# Mutating a minibinder against 2-oxoglutarate ferredoxin oxidoreductase subunit gamma

The target, bacterial 2-oxoglutarate ferredoxin oxidoreductase subunit gamma: MKEEIIIAGFGGQGVLSMGKILAYSGLMEGKEVTWMPAYGPEQRGGTANVTVIVSDEKISSPILSKYDAAIILNQPSLEKFESKLKPGGVLIYDGYGIIHPPTRKDIRVFRIDAMDAANEMNNAKAFNMIVLGGLLKIKPMVTLDSVIKGLKKTLPERHHHLIPMNEEAIKRGMELIREMK

The starting design, a 68-residue minibinder: QEKELVEVKSPEEVREVIKRLKEYKKSGKIDVSDDYMKYLEEKGEKIIEALKEHNPPFILFAVPKPKN

Folding the sequences together gives this model.
Amino acid sequence: MKEEIIIAGFGGQGVLSMGKILAYSGLMEGKEVTWMPAYGPEQRGGTANVTVIVSDEKISSPILSKYDAAIILNQPSLEKFESKLKPGGVLIYDGYGIIHPPTRKDIRVFRIDAMDAANEMNNAKAFNMIVLGGLLKIKPMVTLDSVIKGLKKTLPERHHHLIPMNEEAIKRGMELIREMK
Amino acid sequence: QEKELVEVKSPEEVREVIKRLKEYKKSGKIDVSDDYMKYLEEKGEKIIEALKEHNPPFILFAVPKPKN
Repeated sequence: MKEEIIIAGFGGQGVLSMGKILAYSGLMEGKEVTWMPAYGPEQRGGTANVTVIVSDEKISSPILSKYDAAIILNQPSLEKFESKLKPGGVLIYDGYGIIHPPTRKDIRVFRIDAMDAANEMNNAKAFNMIVLGGLLKIKPMVTLDSVIKGLKKTLPERHHHLIPMNEEAIKRGMELIREMK
Repeated sequence: QEKELVEVKSPEEVREVIKRLKEYKKSGKIDVSDDYMKYLEEKGEKIIEALKEHNPPFILFAVPKPKN
């Protein structure tokens, strides 16, 4: 398997950390992994972006022009990255941050209302793990067990008590994601 | 062979990582094939290209973890 993924949204939405947890999850499975922020500075438009590659095979380059999957968490990111999906690729968006929905007809489009779900859980910090859960339902590149191991690797020991809540958020995301016609 | 993520901010840091991996292979601290080491060197060159062309703040990638 090989998944070439862009995650894009606002800086406060856990974009970089979602990508890092995904990268560590791949690492826990012994896979090849690359994590690269796309063109750092975005003070312009407020976009935070990260490219993640998870692969059973050798990774030839961290530079990507097209993606297998795009996680899109705000309108500016949709406008920038929808065109960069491969034909037949997967687009996952949260309806909260989107004004004009995706228009491509040659891709699979999924919606996950993760902001609403995080609010229902009274835990805004669950947002990025709900989104990650949606991704893993559609693109099961790593197992939930590997994500839990990745969380243990990335979180300080004093925060390991938060892992069950993160696991609950991931599972909720797996339930919520739906394909759009 | 266990892996870890390493962070690189510049071509020089990539070269340092690759140099350390070669030393680890020679000393037996990592157990990888010559073909896999060649892959790591080629990957390092592609990461250097990405750092120069796209100027990201840094890149993380998987490498073999040395024994203690």

The site centres on a target strand running from Glu32 to Pro37, flanked by a helix bearing Lys20, Ala23, Tyr24 and Leu27 and by a loop from Lys58 to Ile63. The binder meets it with two strands, a loop and its second helix.

All structures and outcomes here are predicted, and none is measured. Each trial mutates the incumbent, the best design so far, and is judged against it.

## Trial 1: K3E

Binder Lys3, in the first strand, touches target Leu27, hydrogen-bonds to the Gly30 backbone and forms a salt bridge with Glu32. Would binding be better or worse with glutamate here?

Worse, by prediction. Glu3 keeps the Leu27 contact but puts a negative charge beside Glu32, and binder Tyr36 stops resting against that residue. Repulsion is the likely cause.

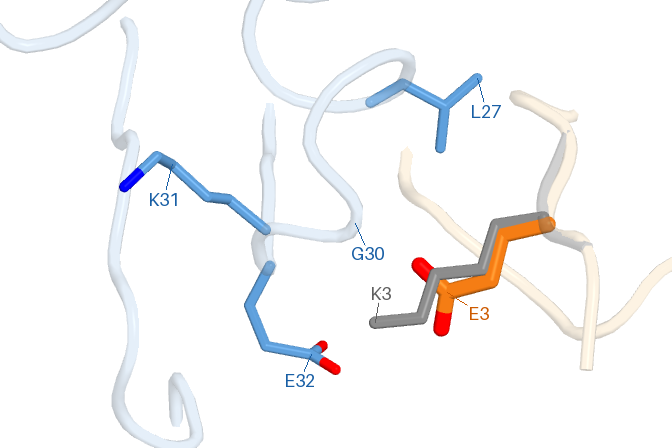
K3E, with the old side chain gray, the new one orange, and target Leu27, Gly30, Lys31 and Glu32 blue. Here and below, any dashes link polar atoms that lie close in one sampled model; the discussion ignores those that don't recur across predictions.

## Trial 2: K3S

Serine replaces the same binder lysine, the partner of target Glu32, with a short, uncharged side chain. Is that a favourable change?

It is predicted to be neutral, and lysine stays. Ser3 only grazes target Leu27, while binder Pro56 gains contact with target Pro37. The salt bridge seems dispensable, which supports repulsion as the trouble with glutamate.

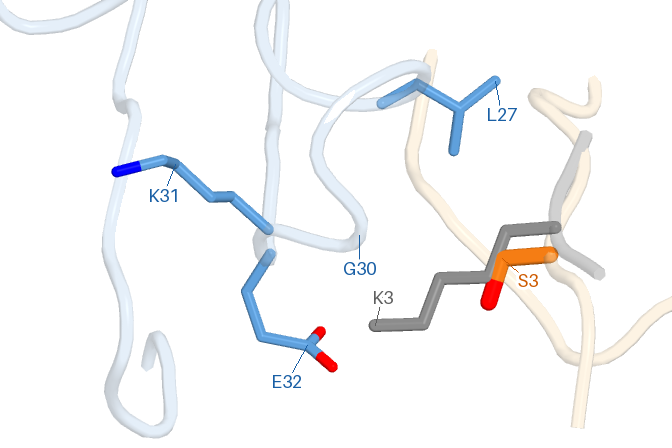
K3S beside target Leu27, Gly30, Lys31 and Glu32.

## Trial 3: H54L

Binder His54, in the second helix, lies against target Ile63. Would a leucine variant bind more weakly than the incumbent, or more strongly?

More strongly, the prediction says, so H54L is carried forward. Leu54 touches both Met36 and Ile63 of the target, and binder Glu49 now reaches Ile63 too. A branched hydrocarbon probably suits these two nonpolar partners better than a polar ring does.

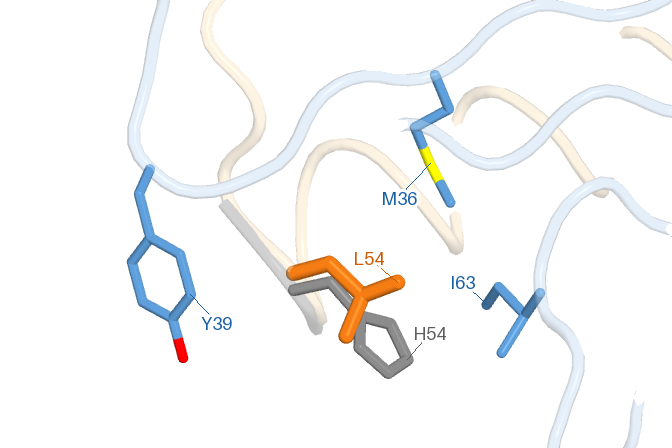
H54L with target Met36, Tyr39 and Ile63.

## Trial 4: A50F

One helical turn away, binder Ala50 also touches target Ile63. Is phenylalanine an upgrade?

No, it is a large predicted downgrade. Phe50 reaches target Met36 as well as Ile63, and binder Lys46 gains target Pro62. However, binder Leu54 and Pro56 both lose Met36, and Glu49 loses Ile63. The ring seems to displace its neighbours from a patch they already cover.

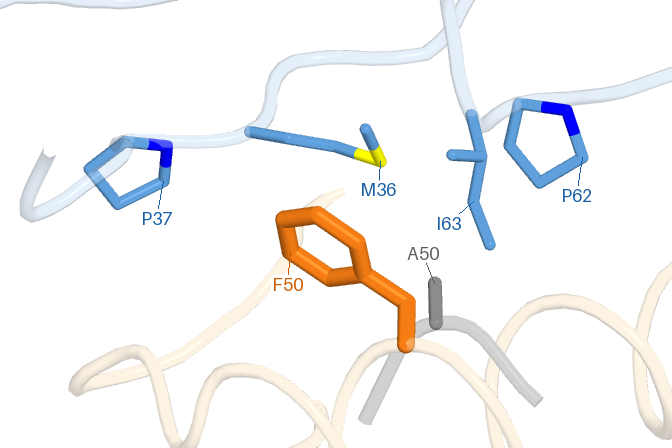
A50F with target Met36, Pro37, Pro62 and Ile63.

## Trial 5: F61Q

Binder Phe61, in the second strand, only brushes target Val33 and Thr34. Would the design bind better or worse with glutamine?

Far worse, according to the prediction, which no longer places the binder reliably on the target. Such light contacts do not explain this. The ring may support the binder's own fold, holding the strand in position.

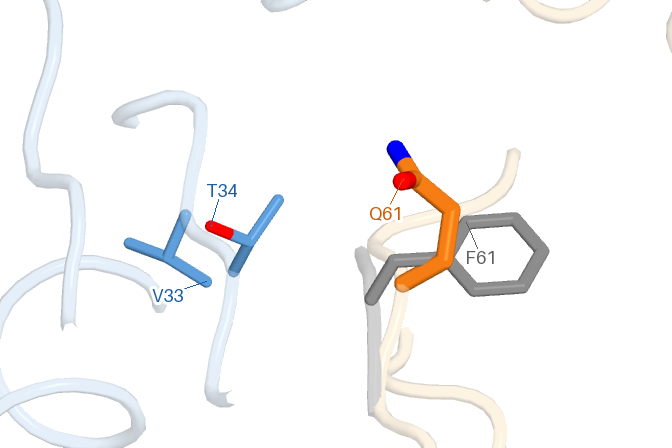
F61Q next to target Val33 and Thr34.

## Trial 6: I59R

In the same strand, binder Ile59 rests against target Met36. Is arginine a favourable replacement?

No, it is computed to be highly unfavourable, and no trustworthy arrangement of the complex emerges. A long, charged side chain is probably hard to accommodate against methionine, and the strand also loses a beta-branched residue suited to its shape.

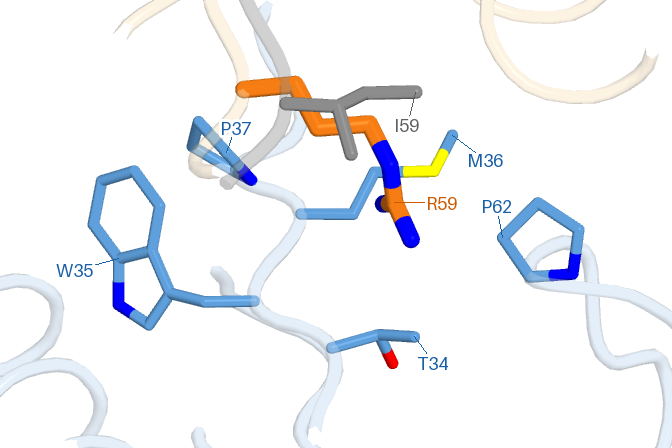
I59R with target Thr34, Trp35, Met36, Pro37 and Pro62.

## Trial 7: F58W

Phe58, in the binder's loop, leans on target Trp35. Would tryptophan here make binding weaker or stronger?

Weaker, as modelled. Trp58 keeps Trp35 and adds target Pro37, but binder Lys46 loses its contact with target Ser60. Fitting the larger ring may shift the binder enough to outweigh the extra contact.

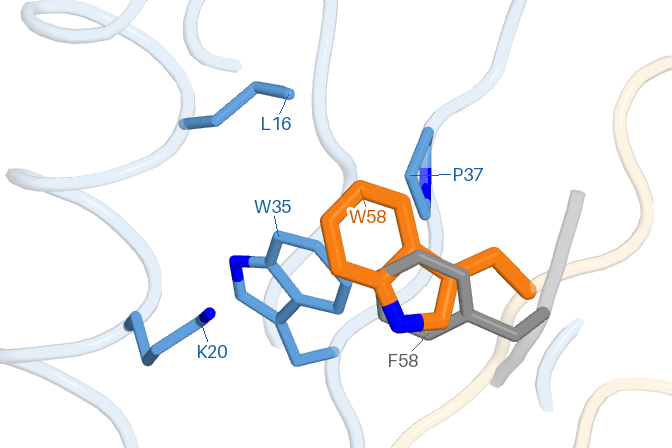
F58W among target Leu16, Lys20, Trp35 and Pro37.

## Trial 8: L5W

Binder Leu5, in the first strand, nestles among target Tyr24, Leu27 and Val33. Is tryptophan an upgrade?

No, a downgrade is predicted. Trp5 retains those partners and adds target Ala23. Binder Phe61 settles against target Thr34, while binder Lys46 leaves target Ser60. The contacts give no clear reason, though the rigid ring may fit this patch less comfortably than leucine.

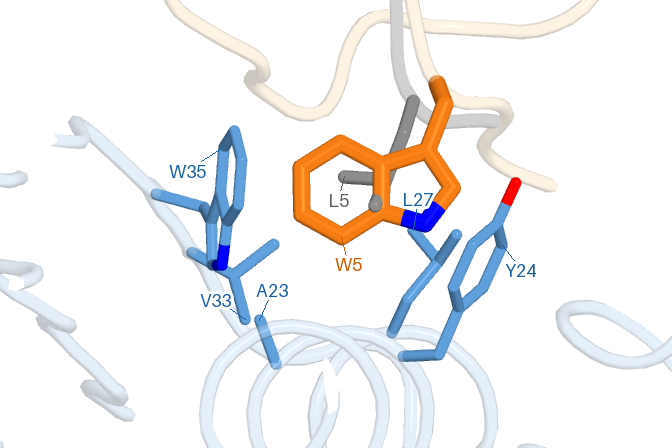
L5W with target Ala23, Tyr24, Leu27, Val33 and Trp35.

## Trial 9: P56D

Pro56, in the binder's loop, touches target Met36. Would binding be better or worse after a change to aspartate?

Much worse, by prediction. Asp56 finds no lasting partner, binder Pro57 loses target Pro37, and binder Glu49 loses target Ile63. Proline probably supplies both a nonpolar surface and a backbone constraint that positions its neighbours, and aspartate offers neither.

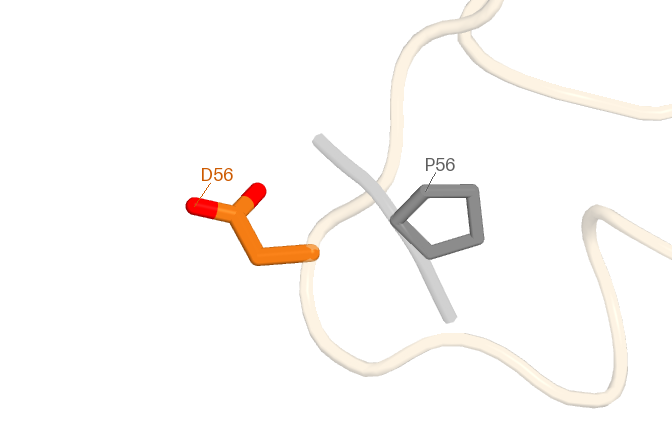
P56D, with the old binder laid onto the new pose and no target residue close enough to draw.

## Trial 10: L54M

Binder Leu54 spans target Met36 and Ile63. Is methionine, also nonpolar, a favourable substitute?

No, the computed effect is unfavourable. Met54 keeps Met36 but trades Ile63 for target Tyr39, and binder Lys46, Glu49 and Pro56 lose target Ser60, Ile63 and Met36, respectively. Leucine's compact, branched shape apparently matters along with its hydrophobicity.

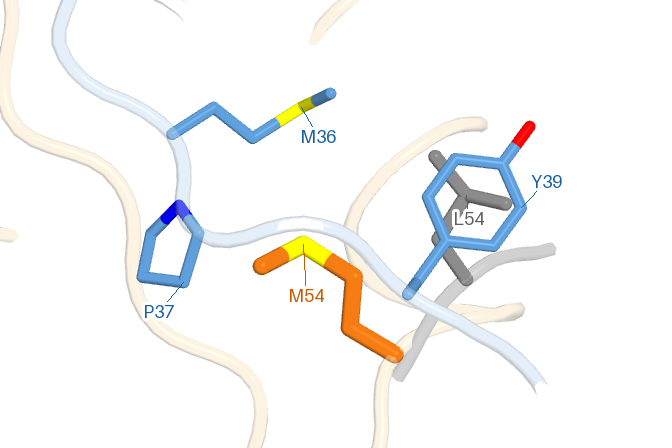
L54M near target Met36, Pro37 and Tyr39, with the old binder laid onto the new pose.

## Trial 11: A62I

Binder Ala62, in the second strand, shares a backbone hydrogen bond with target Val33. Would an isoleucine variant bind more weakly or more strongly?

It is expected to bind far more weakly. Ile62 touches target Leu27 and Val33, but the backbone bond is gone. Binder Lys43 swaps its salt bridge with target Glu32 for a hydrogen bond to the Val33 backbone, binder Lys3 loses its bond to target Gly30, and binder Ile47 leaves target Pro62. The added bulk probably pries the paired strands apart.

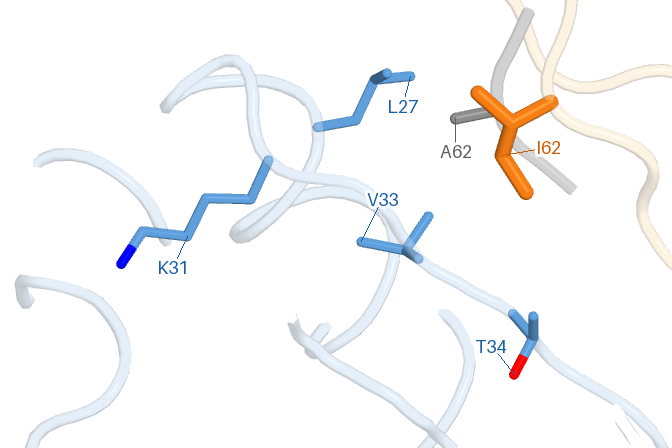
A62I with target Leu27, Lys31, Val33 and Thr34.

## Trial 12: K43L

Binder Lys43, in the second helix, forms a salt bridge with target Glu32. Is leucine an upgrade?

Yes, a predicted upgrade, and K43L joins H54L in the incumbent. Leu43 lies against target Ile59, and binder Leu5 gains target Ala23, although binder Lys46 loses target Ser60. Nonpolar contact may be worth more here than a charge pair that must shed water to form, especially as Glu32 has other partners.

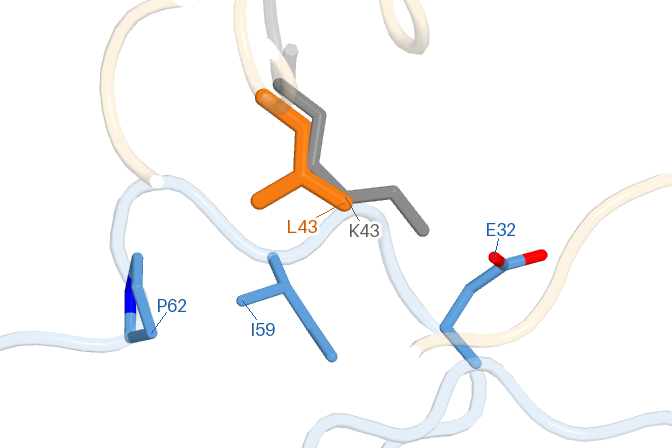
K43L beside target Glu32, Ile59 and Pro62.

## Trial 13: P57D

In the incumbent, loop residue Pro57 touches target Pro37 and Tyr39. Would the binder do better or worse with aspartate?

Neither: predicted binding is similar, and proline stays. Asp57 merely skims target Tyr39, so the lost contacts seem to contribute little. Adjacent prolines can respond very differently to the same substitution.

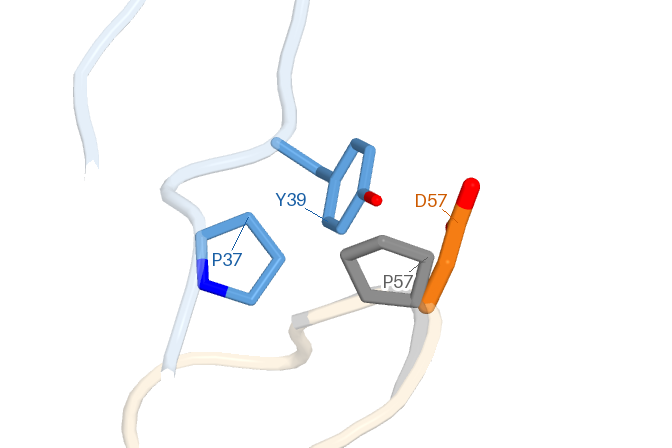
P57D with target Pro37 and Tyr39.

## Trial 14: E4I

Binder Glu4, in the first strand, makes only glancing contact with target Leu27. Is isoleucine a favourable change?

It is neutral in the prediction and is not kept. Ile4 hardly reaches Leu27 either, so its nonpolar surface probably has little to bury itself against.

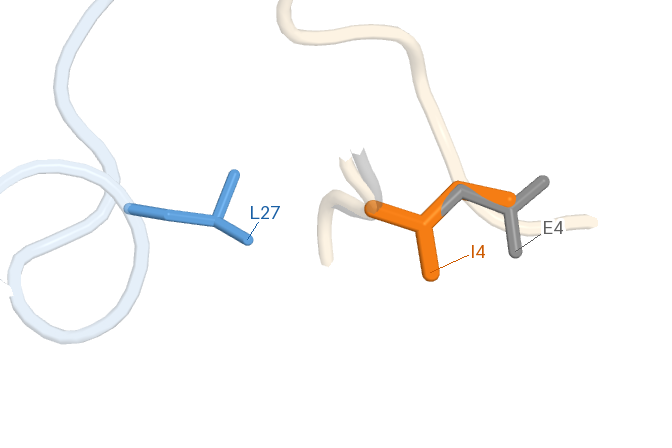
E4I near target Leu27.

## Trial 15: L43Y

Binder Leu43 sits against target Ile59. Would tyrosine give weaker or stronger binding than the incumbent's?

Weaker, as computed. Tyr43 hydrogen-bonds to target Thr34 and lies along the target loop from Ile59 to Pro62, but binder Tyr39 loses its hydrogen bond to target Glu32. The ring may crowd this region, costing more than its wider reach returns.

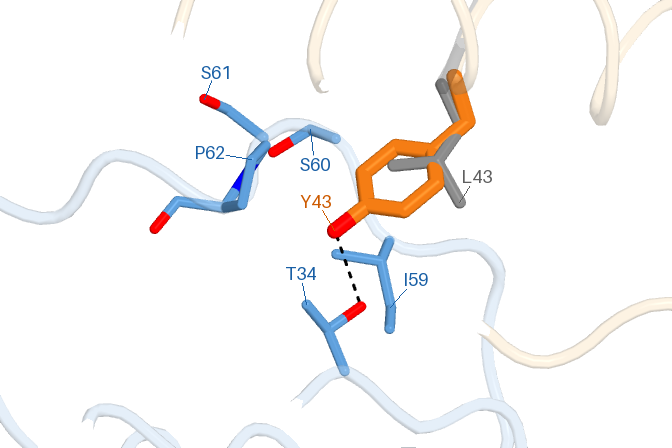
L43Y with target Thr34, Ile59, Ser60, Ser61 and Pro62.

## Trial 16: I47M

Binder Ile47, in the second helix, contacts target Pro62. Is methionine an upgrade?

No, the prediction makes it more of a sidegrade, and isoleucine stays. Met47 keeps Pro62, though binder Leu54 loses target Met36. Either nonpolar side chain appears able to cover the proline.

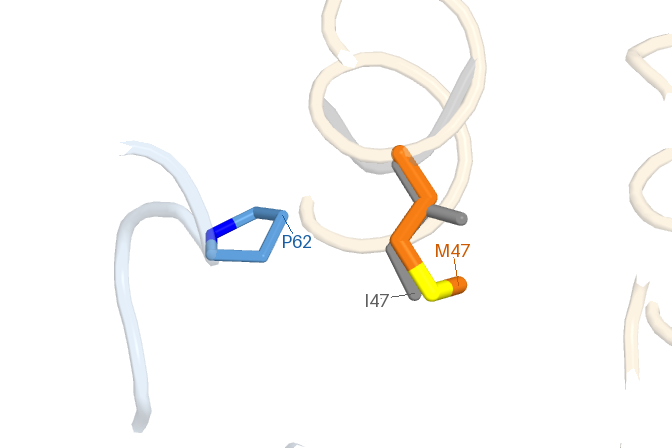
I47M against target Pro62.

## Trial 17: K3G

Binder Lys3 touches target Leu27 and Gly30, bonds to the Gly30 backbone and pairs with Glu32. Would binding be better or worse with glycine, which removes the side chain?

Neither, it is expected to be similar, and the incumbent stands. Gly3 keeps only a faint contact with Leu27. As with serine, losing the lysine's interactions seems to cost little when no negative charge takes its place.

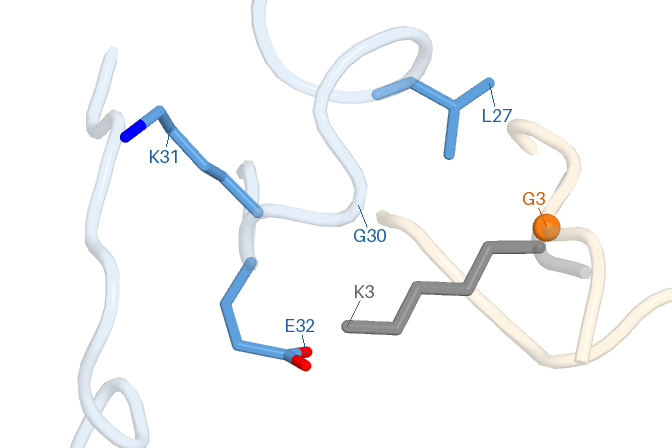
K3G beside target Leu27, Gly30, Lys31 and Glu32.

## Trial 18: K46F

Binder Lys46, in the second helix, now rests on target Ser61. Is phenylalanine a favourable replacement?

No, it is predicted to be strongly unfavourable. Phe46 touches both Ser60 and Ser61 of the target, so lost contacts do not account for the result. These small polar residues may be poor partners for an aromatic ring, whereas flexible lysine can keep its tip in water.

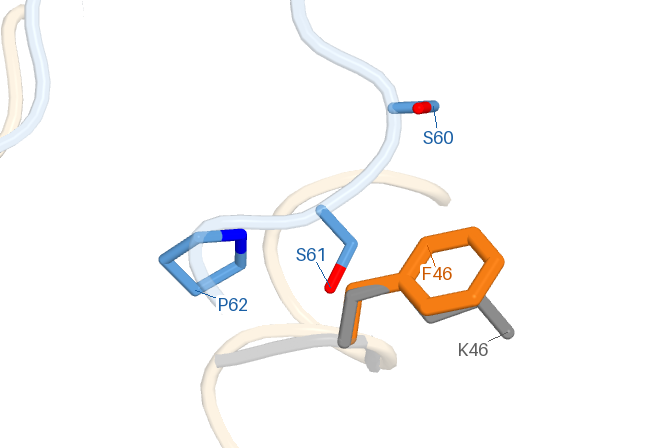
K46F with target Ser60, Ser61 and Pro62.

## The final design: K43L/H54L

The best design overall carries K43L/H54L. It is predicted to bind far better than the starting design, with a confidently modelled interface.

Its sequence: QEKELVEVKSPEEVREVIKRLKEYKKSGKIDVSDDYMKYLEELGEKIIEALKELNPPFILFAVPKPKN

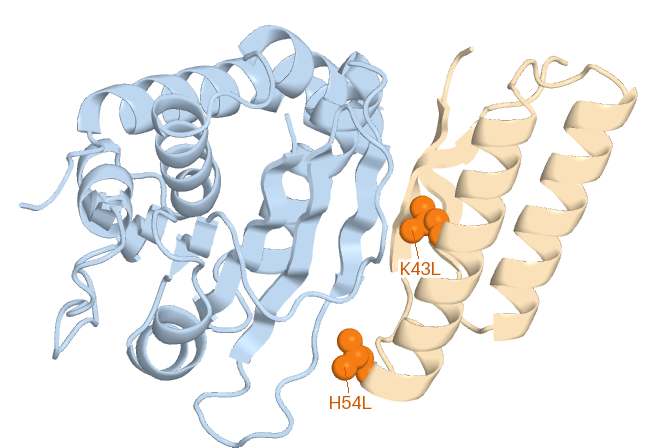
The final complex, with the target pale blue, the binder pale orange and the K43L/H54L side chains as orange spheres.

## What this target wants from a binder

The predictions favour a binder strand paired with the target's, through backbone bonds from binder Leu60 and Ala62 to target Trp35 and Val33. Around that pairing, they favour a small residue at binder position 62, nonpolar Ile59 and Pro56 against target Met36, and retention of Phe61.

On the binder's second helix, they favour compact nonpolar side chains: Leu43 against target Ile59, isoleucine or methionine at 47 against Pro62, Ala50 against Ile63, and Leu54 across Met36 and Ile63. Binder Asp35, Tyr36 and Tyr39 supply polar contacts around target Lys58 and Glu32, though no trial tests them.

The predictions disfavour larger rings at binder positions 5 and 58, aromatics at 43, 46 and 50, and the polar or charged replacements tried at 56, 59 and 61. Positions 3, 4 and 57 look more forgiving, provided position 3 puts no negative charge beside target Glu32.